The target was an NYN domain-containing protein from Pseudomonadota.

Target sequence: MKHELQSLAVLIDADNVRLDTLTPILDAIARLGRVTVRRIYGDFTTPHLAGWRLKLSEHAIHPIQQYRNTTGKNASDSALIIDAMDLLHSRRFDGFCLVSSDSDFTRLATRIREDGLMVFGFGEKQTPSAFVNACDRFNHVEELTTSPLEVIATHAATAETPAAASAPAAPVTPPATPPAPGGSRPA

Starting minibinder sequence: QRLRRITREDLENYRASFDEFAPVMRRQIAAAGGEERRELAAILEENRAHHERIYRRLLEALQ

The predicted pose of the binder on its target:
Amino acid sequence: MKHELQSLAVLIDADNVRLDTLTPILDAIARLGRVTVRRIYGDFTTPHLAGWRLKLSEHAIHPIQQYRNTTGKNASDSALIIDAMDLLHSRRFDGFCLVSSDSDFTRLATRIREDGLMVFGFGEKQTPSAFVNACDRFNHVEELTTSPLEVIATHAATAETPAAASAPAAPVTPPATPPAPGGSRPA
Amino acid sequence: QRLRRITREDLENYRASFDEFAPVMRRQIAAAGGEERRELAAILEENRAHHERIYRRLLEALQ
Repeated sequence: MKHELQSLAVLIDADNVRLDTLTPILDAIARLGRVTVRRIYGDFTTPHLAGWRLKLSEHAIHPIQQYRNTTGKNASDSALIIDAMDLLHSRRFDGFCLVSSDSDFTRLATRIREDGLMVFGFGEKQTPSAFVNACDRFNHVEELTTSPLEVIATHAATAETPAAASAPAAPVTPPATPPAPGGSRPA
Repeated sequence: QRLRRITREDLENYRASFDEFAPVMRRQIAAAGGEERRELAAILEENRAHHERIYRRLLEALQ
């Protein structure tokens, strides 16, 4: 039994991934190889992303702050490429997992492959074809986040044929959020 | 196989973006308690170091 890759870095576009898909995506990535770096890029000062901290800490995902305004876009894009190239030139990785449903990671994917490394993409089915085609393999998150009733079939084990399913994972329903984050509380 | 052309304006915008981020995080740190405060403080410091590293690389690309 062999893994396809030995060492992987995971880079996540926070604005183009849903919080409830992170665990299934990371589980799928763990079947591809050993993950030693997990970074997520976005504007964590916004209320939208402020609630991500517990999930990120749980998975040891490092948040990297970027602003999404138009005046900082070129610098932010270049900063992402620098960060990825530093990882690439460390020569600790056989490939990169790029998580986004937008085309913003297309240049990065192309650049990584030009250096001879593998790119595994993860995104929704509507992800622009430019990004999908820049990856060596692309996984649609909808196929990873089907009904909670299918949690048992996707075991965290790395083998494609798990030895047994006698101890299924707990239900993956994310009940953590109280129903009142809107500042209004019905009694 | 270096960065796209980086202008002096791009470099200044990158620096300013962290200067806008840090006060927001400090307010969140001040409002938090216990473990959450420590986690937020670690995030701020990690981002400060990251921004400093990237800023120096952008400066090299400018020259």

All structures and changes in binding described here were predicted by computation, and none was measured.

The first design combined Gln1Tyr and Arg57Ala and was predicted to bind much worse than the starting binder. Gln1, in the N-terminal loop, had hydrogen-bonded to target Arg111. Arg57, on the second helix, had rested against target Ile82 and formed a salt bridge with Asp86, which alanine cannot do. The mutant could not be placed reliably on the target, and either mutation may have been responsible. The starting binder remained the current lead.

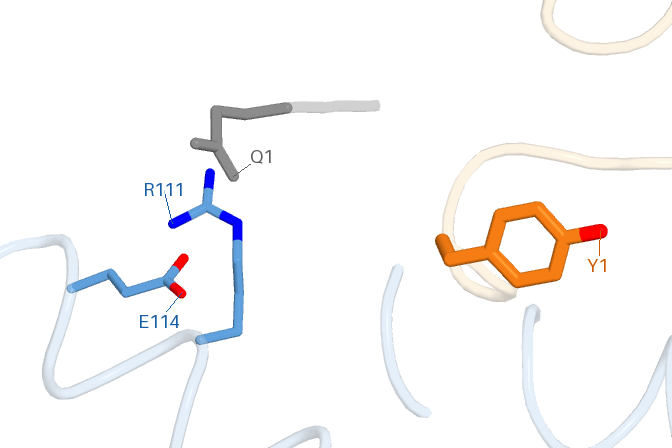
Gln1Tyr overlaid on the earlier pose near target Arg111 and Glu114, with the old side chain in gray, the new one in orange and target residues in blue. The close-ups each come from a single predicted structure, whose polar contacts are dashed; the text goes by what most predictions agree on, which may be fewer bonds.

For Ile43Glu, in the second helix, the predicted effect was strongly negative. The isoleucine had lain against target Arg53 and Pro63, and no dependable complex was obtained without it. Although glutamate could in principle pair with an arginine, this site probably called for a nonpolar surface against the proline ring and the arginine's aliphatic stem.

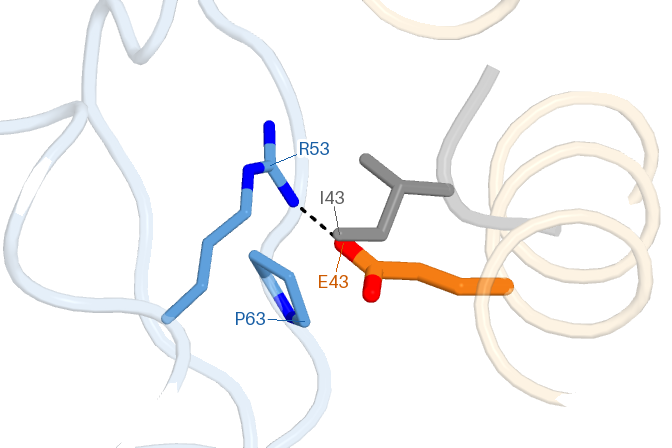
Ile43Glu with target Arg53 and Pro63.

Asn47His, one turn further along, was also expected to give a much weaker binder. Asn47 had hydrogen-bonded to the backbone of Pro63 and Gln65 in a target strand. Backbone groups offer little freedom to adjust, so a bulkier ring may have been unable to reproduce the amide's geometry. The mutant's binding mode was uncertain.

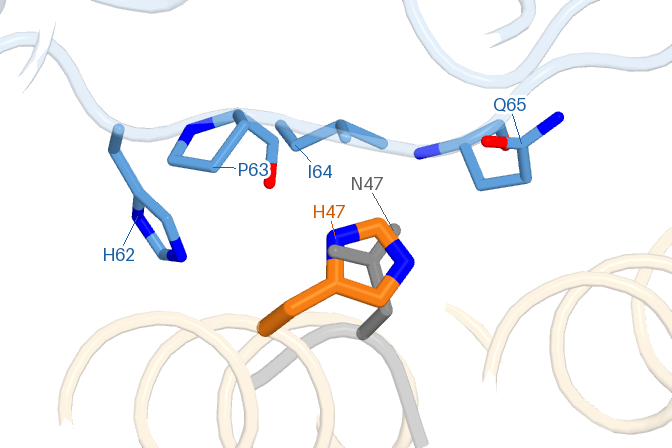
Asn47His with target His62, Pro63, Ile64 and Gln65.

The design carrying Phe18Met was predicted to bind far worse and had no well-defined position on the target. Phe18, in the first helix, had only grazed target Tyr67, so its contacts did not explain the result. The ring may instead have supported the binder's own fold.

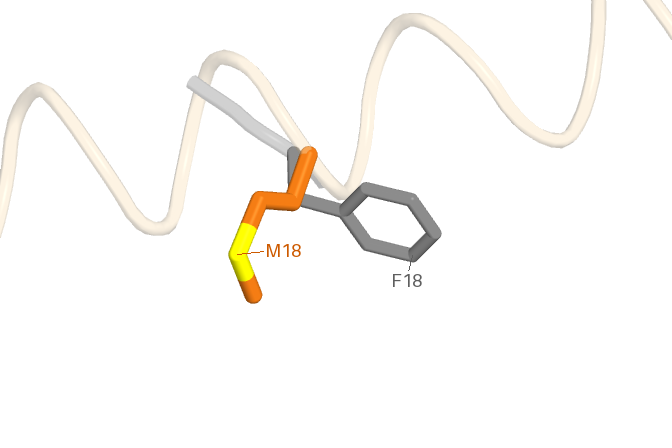
Phe18Met, with no target residue near enough to be drawn.

Ile54Gln had a large negative predicted effect. From the second helix, Ile54 had contacted Ala79 and Ile82 on a target helix. The modelled complex became unreliable, plausibly because a polar amide was a poor match for these hydrocarbon side chains.

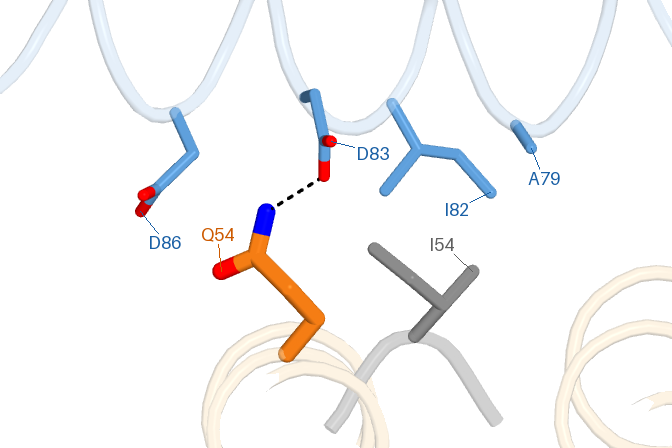
Ile54Gln with target Ala79, Ile82, Asp83 and Asp86.

With Glu39Leu, the binder was predicted to bind better. The glutamate, on the second helix, had made only marginal contact with target Ser57, whereas leucine settled against target Arg53, Leu54 and Ser57. The gain probably came from covering this helical surface with a nonpolar side chain. Contacts with target Tyr67 also rearranged: binder Tyr14 and His51 now touched it, while Ser17 lost its backbone hydrogen bond to it and Glu20 lost contact. This design became the current lead.

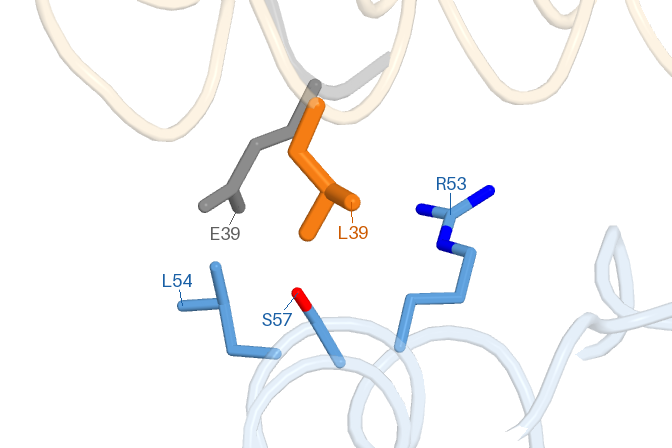
Glu39Leu with target Arg53, Leu54 and Ser57.

Arg2His left predicted binding essentially unchanged. In the N-terminal loop, the arginine had had no consistent partner on the target, and histidine merely brushed target Ile81. Little was lost or gained, and the mutation was not kept.

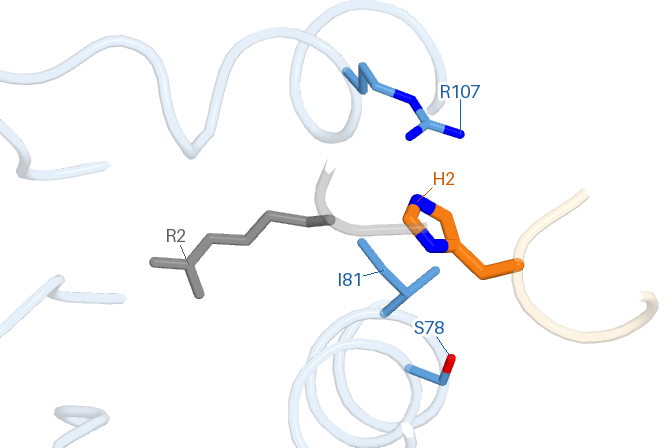
Arg2His with target Ser78, Ile81 and Arg107, the old binder overlaid on the new pose.

Ile43Pro was expected to be a far weaker binder than the current lead. No convincing complex remained to replace the one in which isoleucine met target Arg53 and Pro63. Proline offers less reach and lacks the backbone NH needed within a helix, so it may have distorted the second helix as well as removing contact.

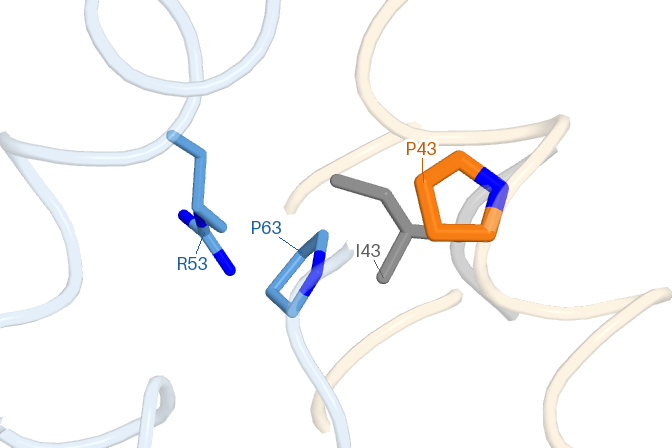
Ile43Pro overlaid on the earlier pose, with target Arg53 and Pro63.

Together, His51Met and Arg57Ile had a strongly negative predicted effect. In the current lead, His51 of the second helix had touched and hydrogen-bonded to target Tyr67, but methionine found no lasting contact. Isoleucine at position 57 lay against target Asp86 without the former salt bridge or the contact with Ile82. The binder shifted, bringing its Glu46 against target His62 and separating its Tyr14 and Ile54 from target Ala75 and Ala79, respectively. Each mutation removed a polar interaction, and their contributions could not be separated.

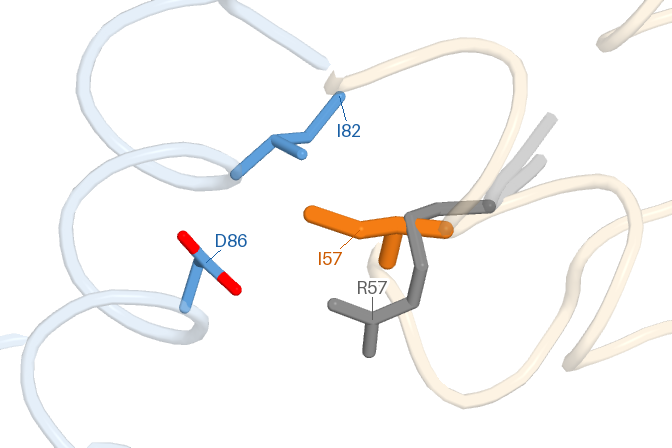
Arg57Ile with target Ile82 and Asp86.

The pair Arg53His and Arg57Trp was predicted to bind worse. In the current lead, binder Arg53 of the second helix had formed salt bridges with target Asp83 and Asp86, despite lying near the like-charged target Arg39. Histidine retained only a hydrogen bond to Asp86. Tryptophan contacted target Met85 and Asp86 but gave up the salt bridge of Arg57. The pose moved, and among other changes binder Tyr14 left target Tyr67 and Ala75, while binder Glu36 paired with target Arg53. The loss of positive charge opposite the aspartates was a likely cause, although neither mutation was tested alone.

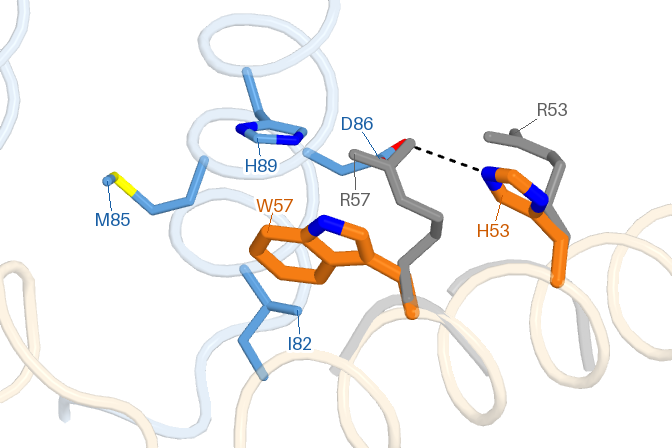
Arg53His and Arg57Trp with target Ile82, Met85, Asp86 and His89, the old binder overlaid on the new pose.

Phe21Val, in the first helix, was expected to make a much weaker binder. The phenyl ring had rested on target Thr45 and Gln65, and the mutant could not be positioned with any certainty. Valine was probably too short to span the same surface, and its branching also suits a helix less well.

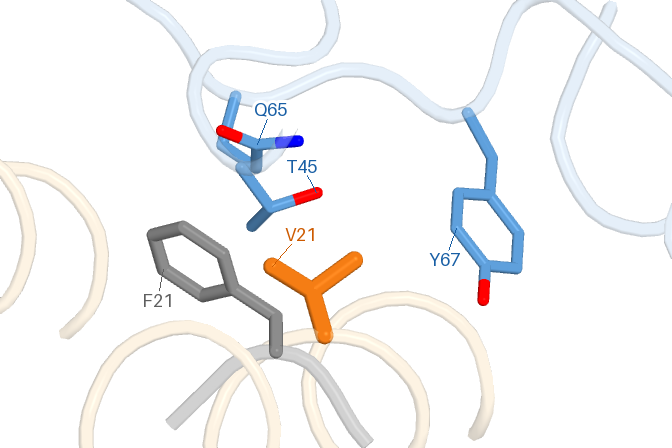
Phe21Val with target Thr45, Gln65 and Tyr67.

The predicted effect of Ile43Phe was negative. Phenylalanine kept the contact with target Pro63 but not that with target Arg53. Binder Gln28, Glu46 and Asn47 lost hydrogen bonds to target Arg53, His62 and the Gln65 backbone, respectively, while binder Glu20 gained one to target Asn69. The ring did less harm than glutamate or proline had, suggesting that a sizeable nonpolar group helped here but that isoleucine's shape fitted best.

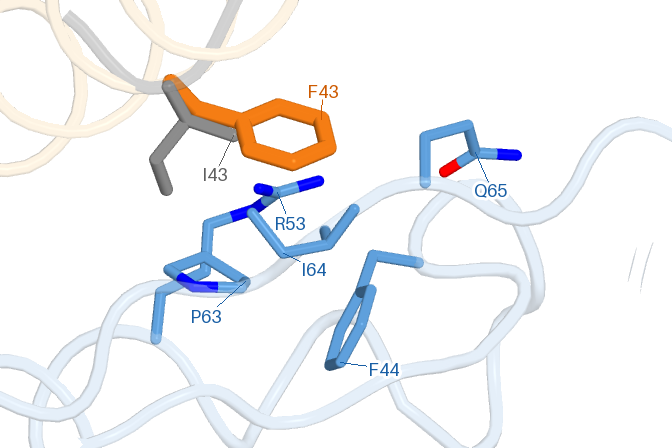
Ile43Phe with target Phe44, Arg53, Pro63, Ile64 and Gln65.

A design with Gln1Ser and Leu58Met was predicted to bind better. Gln1 no longer had a stable target contact in the current lead, and serine only skimmed target Arg107. Near the end of the second helix, Leu58 had touched target Ile82, whereas the longer, more flexible methionine also reached Ser78 and Ala79. The hydrogen bond from binder Glu46 to target His62 was lost. The broader contact of methionine was a plausible source of the gain, but a contribution from serine could not be excluded. Both mutations passed into the new current lead.

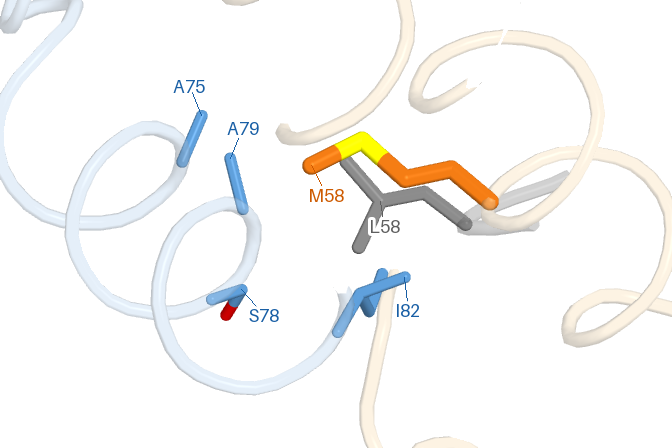
Leu58Met with target Ala75, Ser78, Ala79 and Ile82.

Ile54Tyr gave a design expected to bind far more weakly. In the current lead, Ile54 had fitted against target Ala79, Ile82 and Asp83, and no trustworthy arrangement was found with tyrosine. Taken with Ile54Gln, this suggested a snug nonpolar site that tolerated neither a polar amide nor a large phenolic ring.

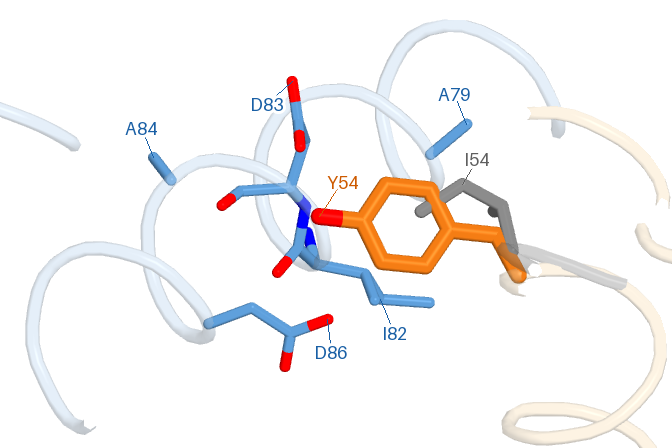
Ile54Tyr overlaid on the earlier pose, with target Ala79, Ile82, Asp83, Ala84 and Asp86.

For Arg2Leu, the predicted effect was positive. The arginine had made only glancing contact with target Arg107, a residue of the same charge. Leucine nestled among target Ile81, Met85, Arg107, Leu108 and Arg111, and binder Ser1 gained a backbone hydrogen bond to Arg107. Because histidine had made no appreciable difference in an earlier lead, the benefit probably came from filling a hydrophobic patch rather than simply removing a charge. The mutation was kept.

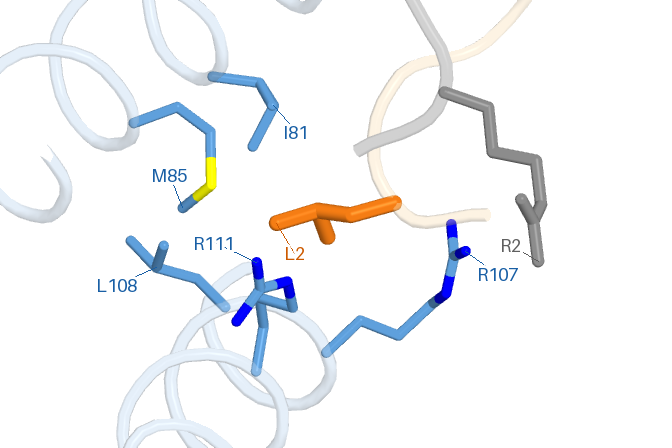
Arg2Leu with target Ile81, Met85, Arg107, Leu108 and Arg111, the old binder overlaid on the new pose.

This last design, carrying Gln1Ser, Arg2Leu, Glu39Leu and Leu58Met, was the best overall. It was predicted to bind much better than the starting binder, with a confidently modelled interface.

Final sequence: SLLRRITREDLENYRASFDEFAPVMRRQIAAAGGEERRLLAAILEENRAHHERIYRRMLEALQ

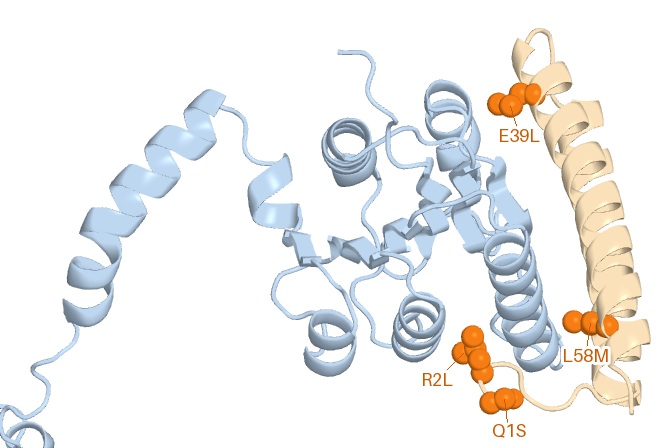
The final complex, with the target in pale blue, the binder in pale orange and side chains that differ from the start as orange spheres.

The predictions favored a binder that kept its central contacts and extended nonpolar coverage around them. The center relied on compact, branched hydrophobic side chains at binder positions 43 and 54, facing target Arg53 and Pro63 and target Ala79, respectively. It also relied on a small amide at 47 for the backbone of the target strand and an aromatic ring at 21 over target Thr45, Gln65 and Tyr67. Around these, the predictions favored leucine at 39 against the helix bearing target Arg53 and Ser57, and leucine at 2 in the patch formed by target Ile81, Met85 and Leu108. Methionine at 58, along target Ser78, Ala79 and Ile82, was favored in combination with serine at 1. Arginines at binder positions 53 and 57 appeared worth keeping opposite target Asp83 and Asp86, though they were changed only in double mutants. The predictions argued against polar or aromatic replacements at 43 and 54, proline at 43, histidine at 47 and a short side chain at 21, as well as methionine in place of Phe18, even though that residue scarcely met the target.